# Mutating a nanobody against a bacterial plasmid stabilization system protein

The starting design is a nanobody that sits against a mostly helical face of its target, a bacterial plasmid stabilization system protein.

Target: MARVEFLPSVNEDLRRIIGHLEQHEAAHIQERLGEIVSASDVLTNNPLIGRLTHNDLRELVIGQGARGYIALYQYVTALDTVFVLAIRAQRETGYARDA

Starting nanobody: DVQLVESGGGLVQPGGSLRLSCAASGFVGSVVHMGWFRQAPGKEREFIGAIIWKIGFEWYAYSEKGRFTISRDNSKNTLYLQMNSLRPEDTAVYYCAALTNPVDGTDDYQYWGQGTLVTVSS

The two are predicted to dock like this:
């Protein structure tokens, strides 16, 4: 079973997501944050489940379609560890910073 | 199951500070969020803020004025609420809660402490 670690850079992404939720879905903030963290648990047993992108990075889709989130992560085999590098809403055009 | 025990409540003068603690035990590995709530006499329970337990990321109710700070000590499985610039209207029973199963459309926390009383009075 792989370890899953969220890098500190994800905190800025979570603040942005909360800000958007406060404007549009304030009653659902705890559920949405819970979905993000709980979905990352799938990576413990399935570190390669996300779609492979450039530079050996992978994307995990969280939640439903356009209202969901995407986690950018890297699985480092030598450490048996998944590093979650960034999170964005699917409606966003990219990540707040390059991984 | 998760057991929660609050402490640190008491009588404090307006303008004062108080730090509440919540010790968690049991199956704490299942906890997604830890939260602070309060209930003044005759009023509904009010959400103050919460923390994503596994990563230590905190957030507050939109109406929170920034006088309260949530933190944790992961090595002790303890959640904290630092309250500053206290006012008489902060008088309430303060509750620690744990959410292990986020559900759509509600913030129903599954495990609750017994509460600790904070009285702000001159």
């Amino acid at each position: 079973m792989a370890r899953v670690e969220f890098l500190p850079s994800v905190n800025e992404d979570l603040r942005r997501i909360i800000g958007h939720l406060e404007q549009h879905e304030a009653a659902h903030i705890q559920e949405r944050l819970g979905e993000i963290v709980s979905a990352s648990d799938v990576l413990t047993n399935n570190p390669l489940i996300g779609r492979l992108t450039h530079n050996d990075l992978r994307e995990l889709v969280i939640g439903q379609g356009a209202r969901g989130y995407i986690a950018l992560y890297q699985y480092v085999t030598a450490l048996d560890t998944v590093f979650v590098l960034a999170i964005r809403a699917q409606r966003e055009t990219g990540y707040a910073r390059d991984a | 199951d998760v057991q929660l025990v609050e402490s640190g409540g008491g009588l404090v003068q307006p303008g004062g500070s108080l730090r509440l603690s919540c010790a968690a035990s049991g199956f704490v590995g299942s906890v997604v969020h830890m939260g602070w709530f309060r209930q003044a006499p005759g009023k509904e329970r009010e959400f103050i803020g919460a923390i994503i337990w596994k990563i230590g990321f905190e957030w507050y109710a939109y109406s929170e004025k920034g006088r309260f700070t949530i933190s944790r000590d992961n090595s002790k499985n303890t959640l904290y609420l630092q309250m500053n610039s206290l006012r008489p209207e902060d008088t309430a029973v303060y509750y620690c809660a744990a959410l292990t199963n986020p559900v759509d459309g509600t913030d129903d926390y599954q495990y609750w402490g017994q509460g600790t009383l904070v009285t702000v009075s001159s």

The binder's CDR2 loop lays Phe57 and Trp59 across a hydrophobic patch that includes target Leu14, Ile18, Ile29 and Leu33, while binder Lys54 and Glu58 form salt bridges with target Asp41 and Arg15. His33 in CDR1 and Tyr109 in CDR3 both meet target Gln30.

All structures and outcomes here come from predictions of the interface, and no affinity is measured. Numbering is sequential along each chain. Each round is compared with the parent sequence, the best design so far.

## What does Val103 to His do?

The modelled interface is essentially unchanged, so the parent keeps valine. This CDR3 residue trades a glancing contact with target Glu31 for packing against Glu35.

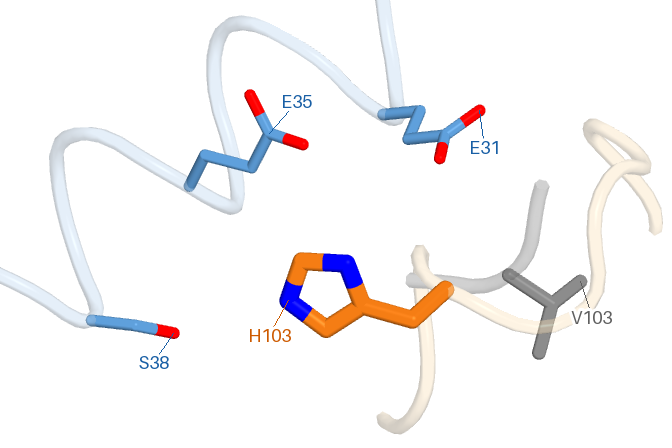
Val103 to His, with the old side chain gray, the new one orange, and target Glu31, Glu35 and Ser38 blue. The close-ups each come from a single predicted structure, whose polar contacts are dashed; a bond that most other predictions lack is treated as absent in the text.

## What about His33 to Phe with Val103 to His?

The modelled interface improves greatly, and both mutations enter the parent sequence. Phe33 gives up histidine's hydrogen bond to the target Gln30 backbone, but still packs against Gln30 and Leu33 and adds Gly34. Binder His103 makes no stable contact and is neutral alone, so the gain probably comes from a nonpolar ring fitting the helix surface that glycine leaves open.

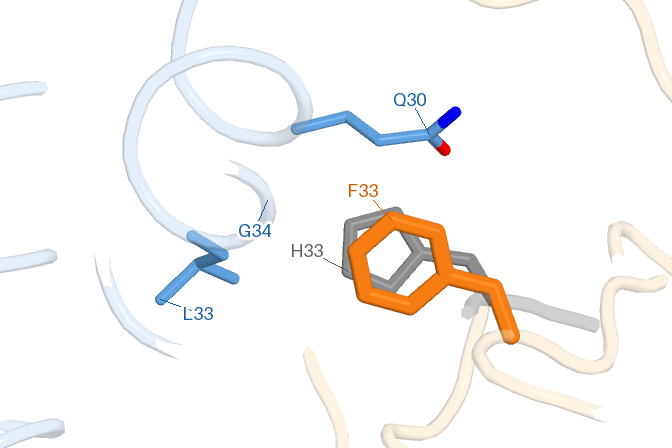
His33 to Phe beside target Gln30, Leu33 and Gly34.

## How do Ala50 to Leu and Asp107 to His fare?

The pair underperforms in silico and is dropped. Leu50 in CDR2 and His107 in CDR3 both engage target Gln30, but binder Trp59 leaves Gln30 and Leu33 and hydrogen-bonds to target Glu22. Disturbed tryptophan packing may outweigh the new contacts.

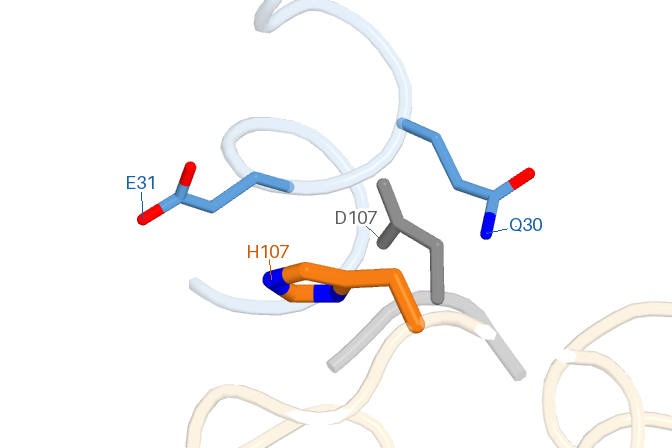
Asp107 to His beside target Gln30 and Glu31.

## What follows from Trp59 to His and Asp107 to Tyr?

The calculation strongly disfavors them. His59 hydrogen-bonds to target Gln30 but no longer reaches Ile29. Binder Tyr107 bonds to the target backbone at Gly34 and Glu35, while binder Tyr109 loses its packing against Gln30. Either mutation could be responsible.

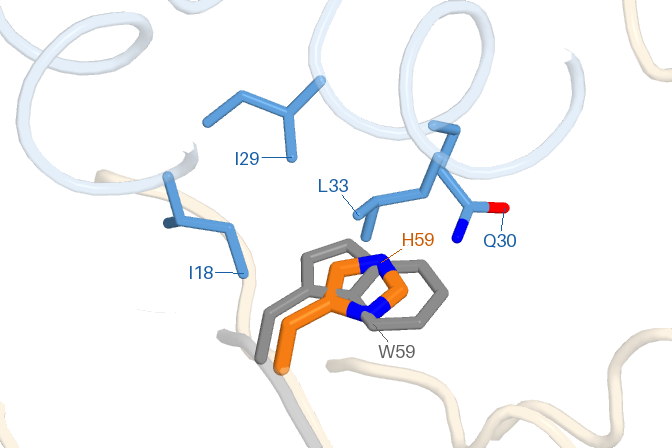
Trp59 to His among target Ile18, Ile29, Gln30 and Leu33.

## How does Glu58 to Asp compare?

It performs about equally in silico, and Glu58 stays. The shorter acid retains both the salt bridge and the backbone hydrogen bond to target Arg15, suggesting that this CDR2 position accepts either length.

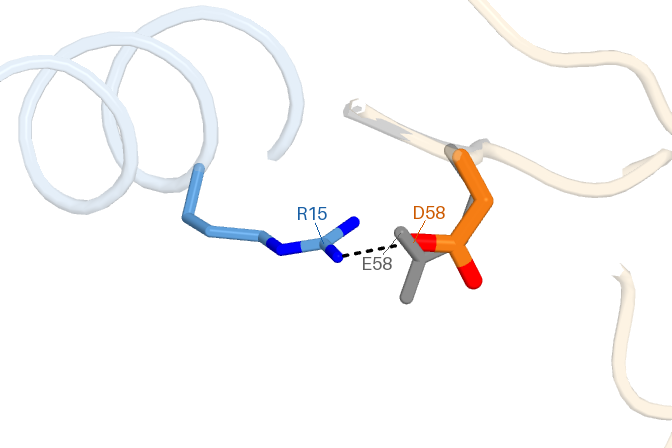
Glu58 to Asp beside target Arg15.

## What happens with Trp59 to Tyr?

The modelled interface deteriorates. Tyrosine keeps target Ile29 and Leu33 and picks up Ile18, but loses Gln30. Its single ring probably cannot span the surface that tryptophan's fused rings cover.

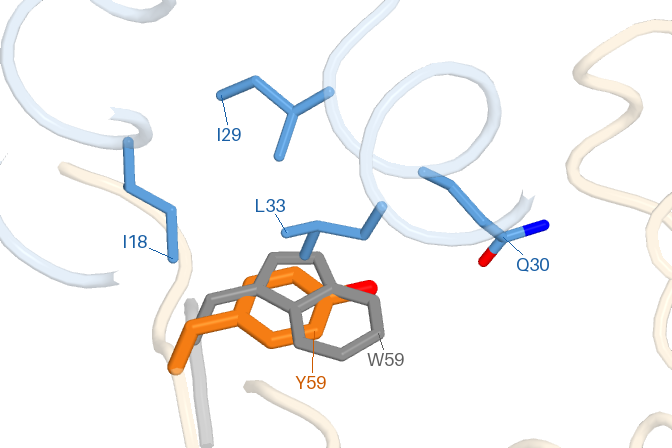
Trp59 to Tyr among target Ile18, Ile29, Gln30 and Leu33.

## What does Phe57 to Gln change?

This mutation is favored by the calculation and joins the parent sequence. Glutamine lets go of target Ile18, stays against Leu14 and Arg15, and hydrogen-bonds to Asn11. Nearby, binder Ile55 gains a backbone hydrogen bond to Asn11 and packing against Leu14. An amide seems to suit this partly polar edge of the patch, even though contacts with target Val37 and Glu22 are lost elsewhere.

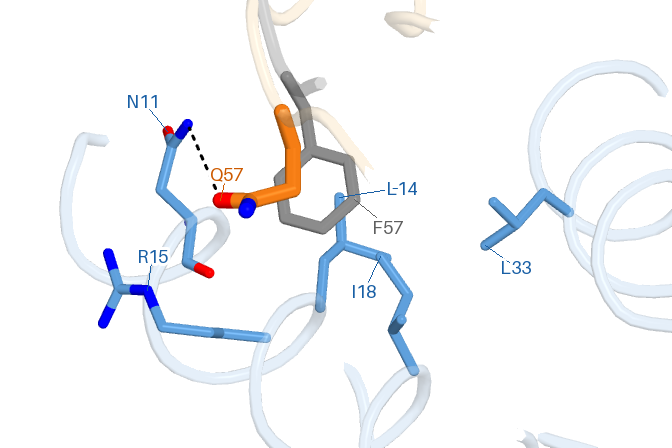
Phe57 to Gln with target Asn11, Leu14, Arg15, Ile18 and Leu33.

## What about Lys54 to Tyr with Gln57 to Asp?

Together they are expected to reduce affinity sharply. The nanobody shifts to another pose, without the salt bridge to target Asp41 or glutamine's hydrogen bond to Asn11. Binder Tyr54 only grazes Asn11, and Asp57 rests against target Arg15. Both losses may matter.

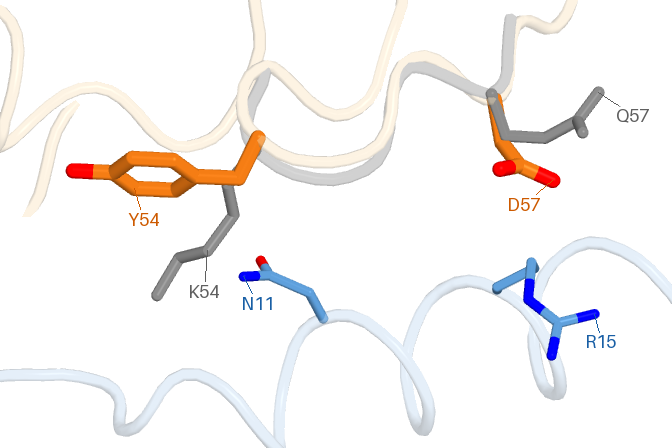
Lys54 to Tyr and Gln57 to Asp near target Asn11 and Arg15, with the old binder overlaid on the new pose.

## How does Trp59 to Val fare?

It underperforms badly in silico, and the model cannot place the nanobody reliably. A short, branched side chain presumably cannot replace tryptophan's reach across target Ile18, Ile29, Gln30 and Leu33, despite being hydrophobic.

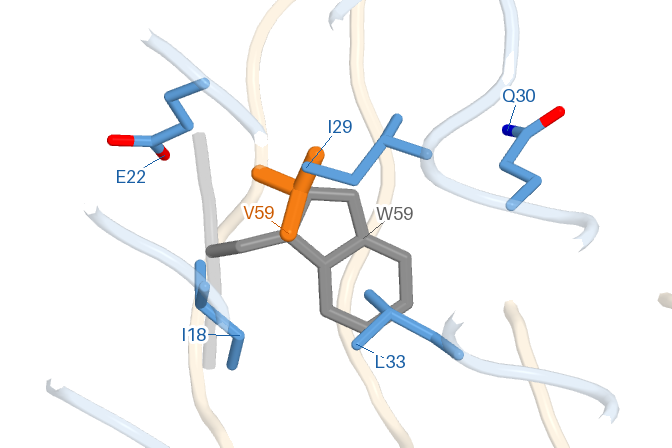
Trp59 to Val with target Ile18, Glu22, Ile29, Gln30 and Leu33.

## What do Gln57 to His and Tyr109 to Val do?

The modelled interface deteriorates severely, leaving no dependable pose to inspect. In the parent, Gln57 hydrogen-bonds to target Asn11 and Tyr109 to target Gln30. Valine's side chain cannot form such a bond, but its effect cannot be separated from histidine's.

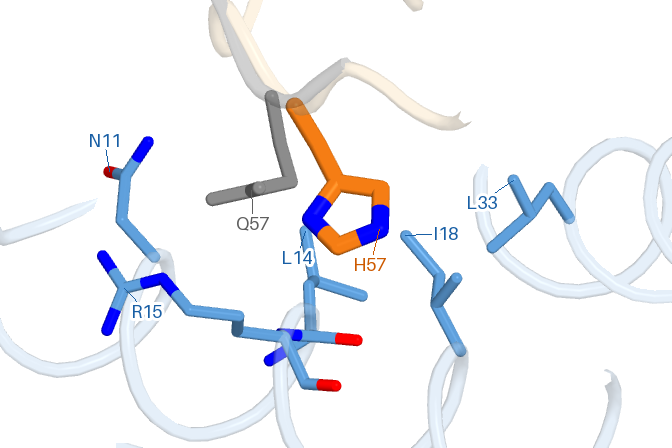
Gln57 to His, overlaid on the parent's pose, near target Asn11, Leu14 and Arg15.

## How does Trp59 to Tyr behave alongside Gln57?

In this parent it is strongly disfavored by the calculation. Tyrosine again misses target Gln30. Binder Tyr109 now loses Gln30 too, and binder Ile55 loses its hydrogen bond to Asn11, suggesting that tryptophan helps seat the surrounding interface.

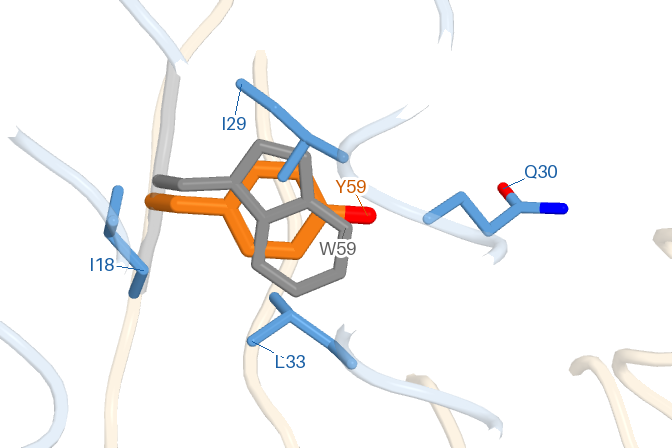
Trp59 to Tyr beside target Ile18, Ile29, Gln30 and Leu33.

## What comes of Gln57 to Phe and Leu99 to Asp?

This combination is expected to reduce affinity. Phe57 regains target Ile18 and binder Glu58 pairs with Arg15 again, but the hydrogen bonds to target Asn11 disappear. CDR3 position 99 only brushes target Gln30 before and after. Undoing the glutamine could explain the decline, though aspartate may contribute.

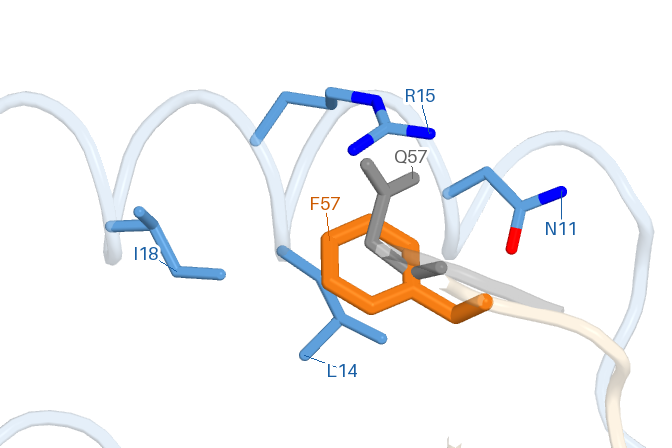
Gln57 to Phe with target Asn11, Leu14, Arg15 and Ile18.

## How do Gln57 to Tyr and Tyr109 to Thr compare?

They underperform the parent by a wide margin in silico. The side chains that bond to target Asn11 and Gln30 are again replaced together, and the resulting pose is too uncertain to show which matters more.

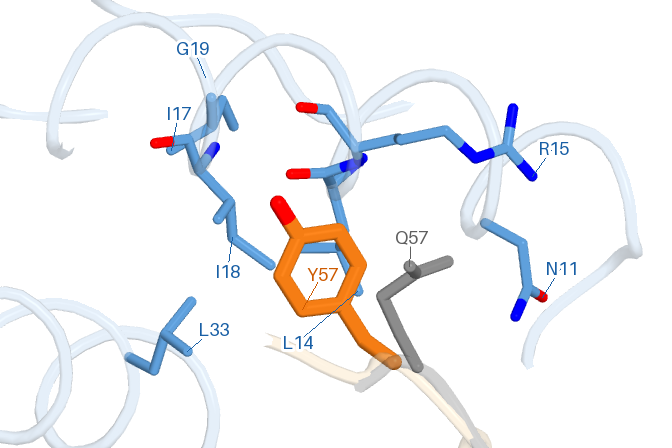
Gln57 to Tyr, overlaid on the parent's pose, near target Asn11, Leu14, Arg15 and Ile18.

## What happens with Lys54 to Glu and Gly56 to Ala?

The calculation heavily disfavors this CDR2 pair. In an altered pose, Glu54 lies against target Pro8, and Ala56 lacks glycine's faint contact with Asn11. Charge reversal opposite target Asp41 is a plausible cause, although alanine may also restrict the loop's shape.

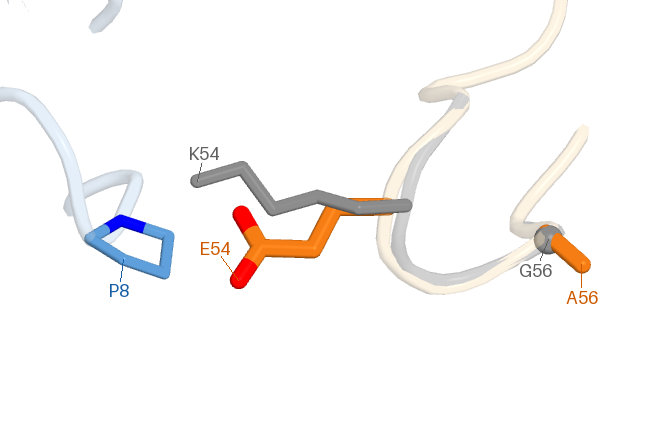
Lys54 to Glu and Gly56 to Ala with target Pro8, the old binder overlaid on the new pose.

## What does His103 to Asn do?

The modelled interface holds about level, and the parent keeps histidine. In this parent His103 packs against target Ser38 and hydrogen-bonds to it. Asparagine preserves the bond, and the packing appears dispensable.

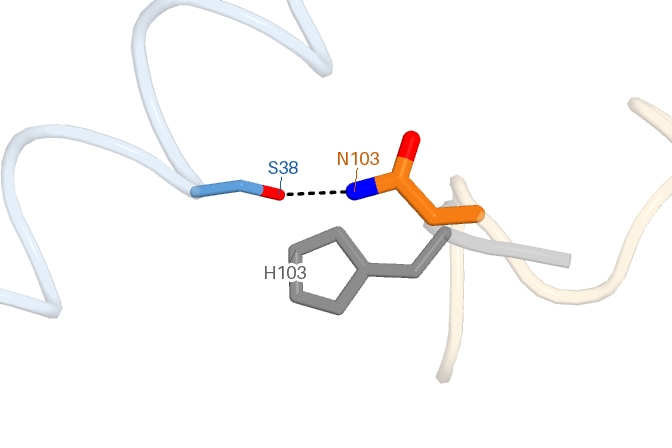
His103 to Asn beside target Ser38.

## What about Phe33 to Glu with Gln57 to Trp?

A large drop in affinity is expected, and no reliable pose emerges. Glutamate would put a charge where phenylalanine covers target Gln30, Leu33 and Gly34, while tryptophan might crowd the area around Asn11. Neither explanation is tested alone.

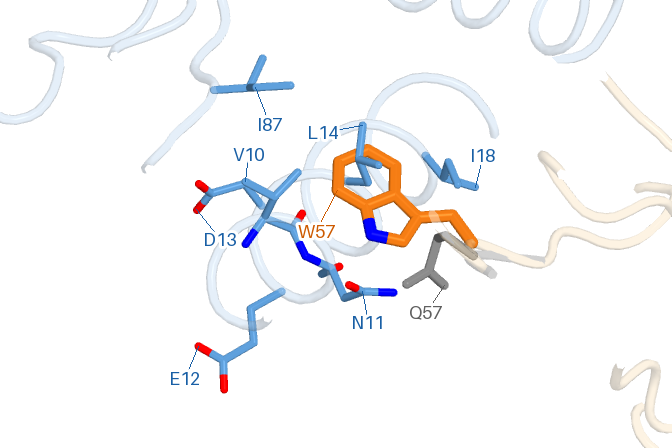
Gln57 to Trp, overlaid on the parent's pose, near target Val10, Asn11, Leu14 and Ile18.

## The resulting design and what the target wants

The best design carries His33 to Phe, Phe57 to Gln and Val103 to His. It far outperforms the start in silico, although confidence in its predicted interface is only moderate.

Final nanobody: DVQLVESGGGLVQPGGSLRLSCAASGFVGSVVFMGWFRQAPGKEREFIGAIIWKIGQEWYAYSEKGRFTISRDNSKNTLYLQMNSLRPEDTAVYYCAALTNPHDGTDDYQYWGQGTLVTVSS

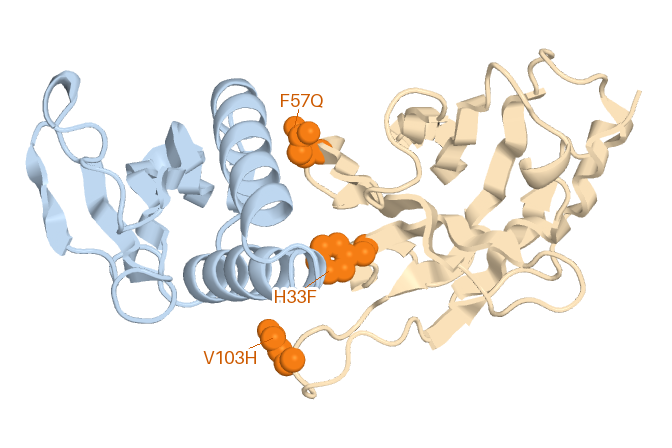
The final complex, with the target pale blue, the binder pale orange and side chains that differ from the start as orange spheres.

The predictions favor an aromatic core bordered by hydrogen bonds. Binder position 33 does best with a nonpolar ring against target Leu33 and Gly34, and position 59 with tryptophan spanning Ile18, Ile29, Gln30 and Leu33. At position 57, a glutamine that bonds to target Asn11 is preferred to phenylalanine.

They also support keeping binder Lys54 opposite target Asp41 and binder Tyr109 against target Gln30, though that evidence comes only from paired mutations. Position 103 is tolerant, and position 58 accepts either acid where tested. The changes to avoid, by these calculations, are smaller side chains at 59 and, less certainly, an acid at 33 or 54 or nearby mutations that disturb the tryptophan's packing.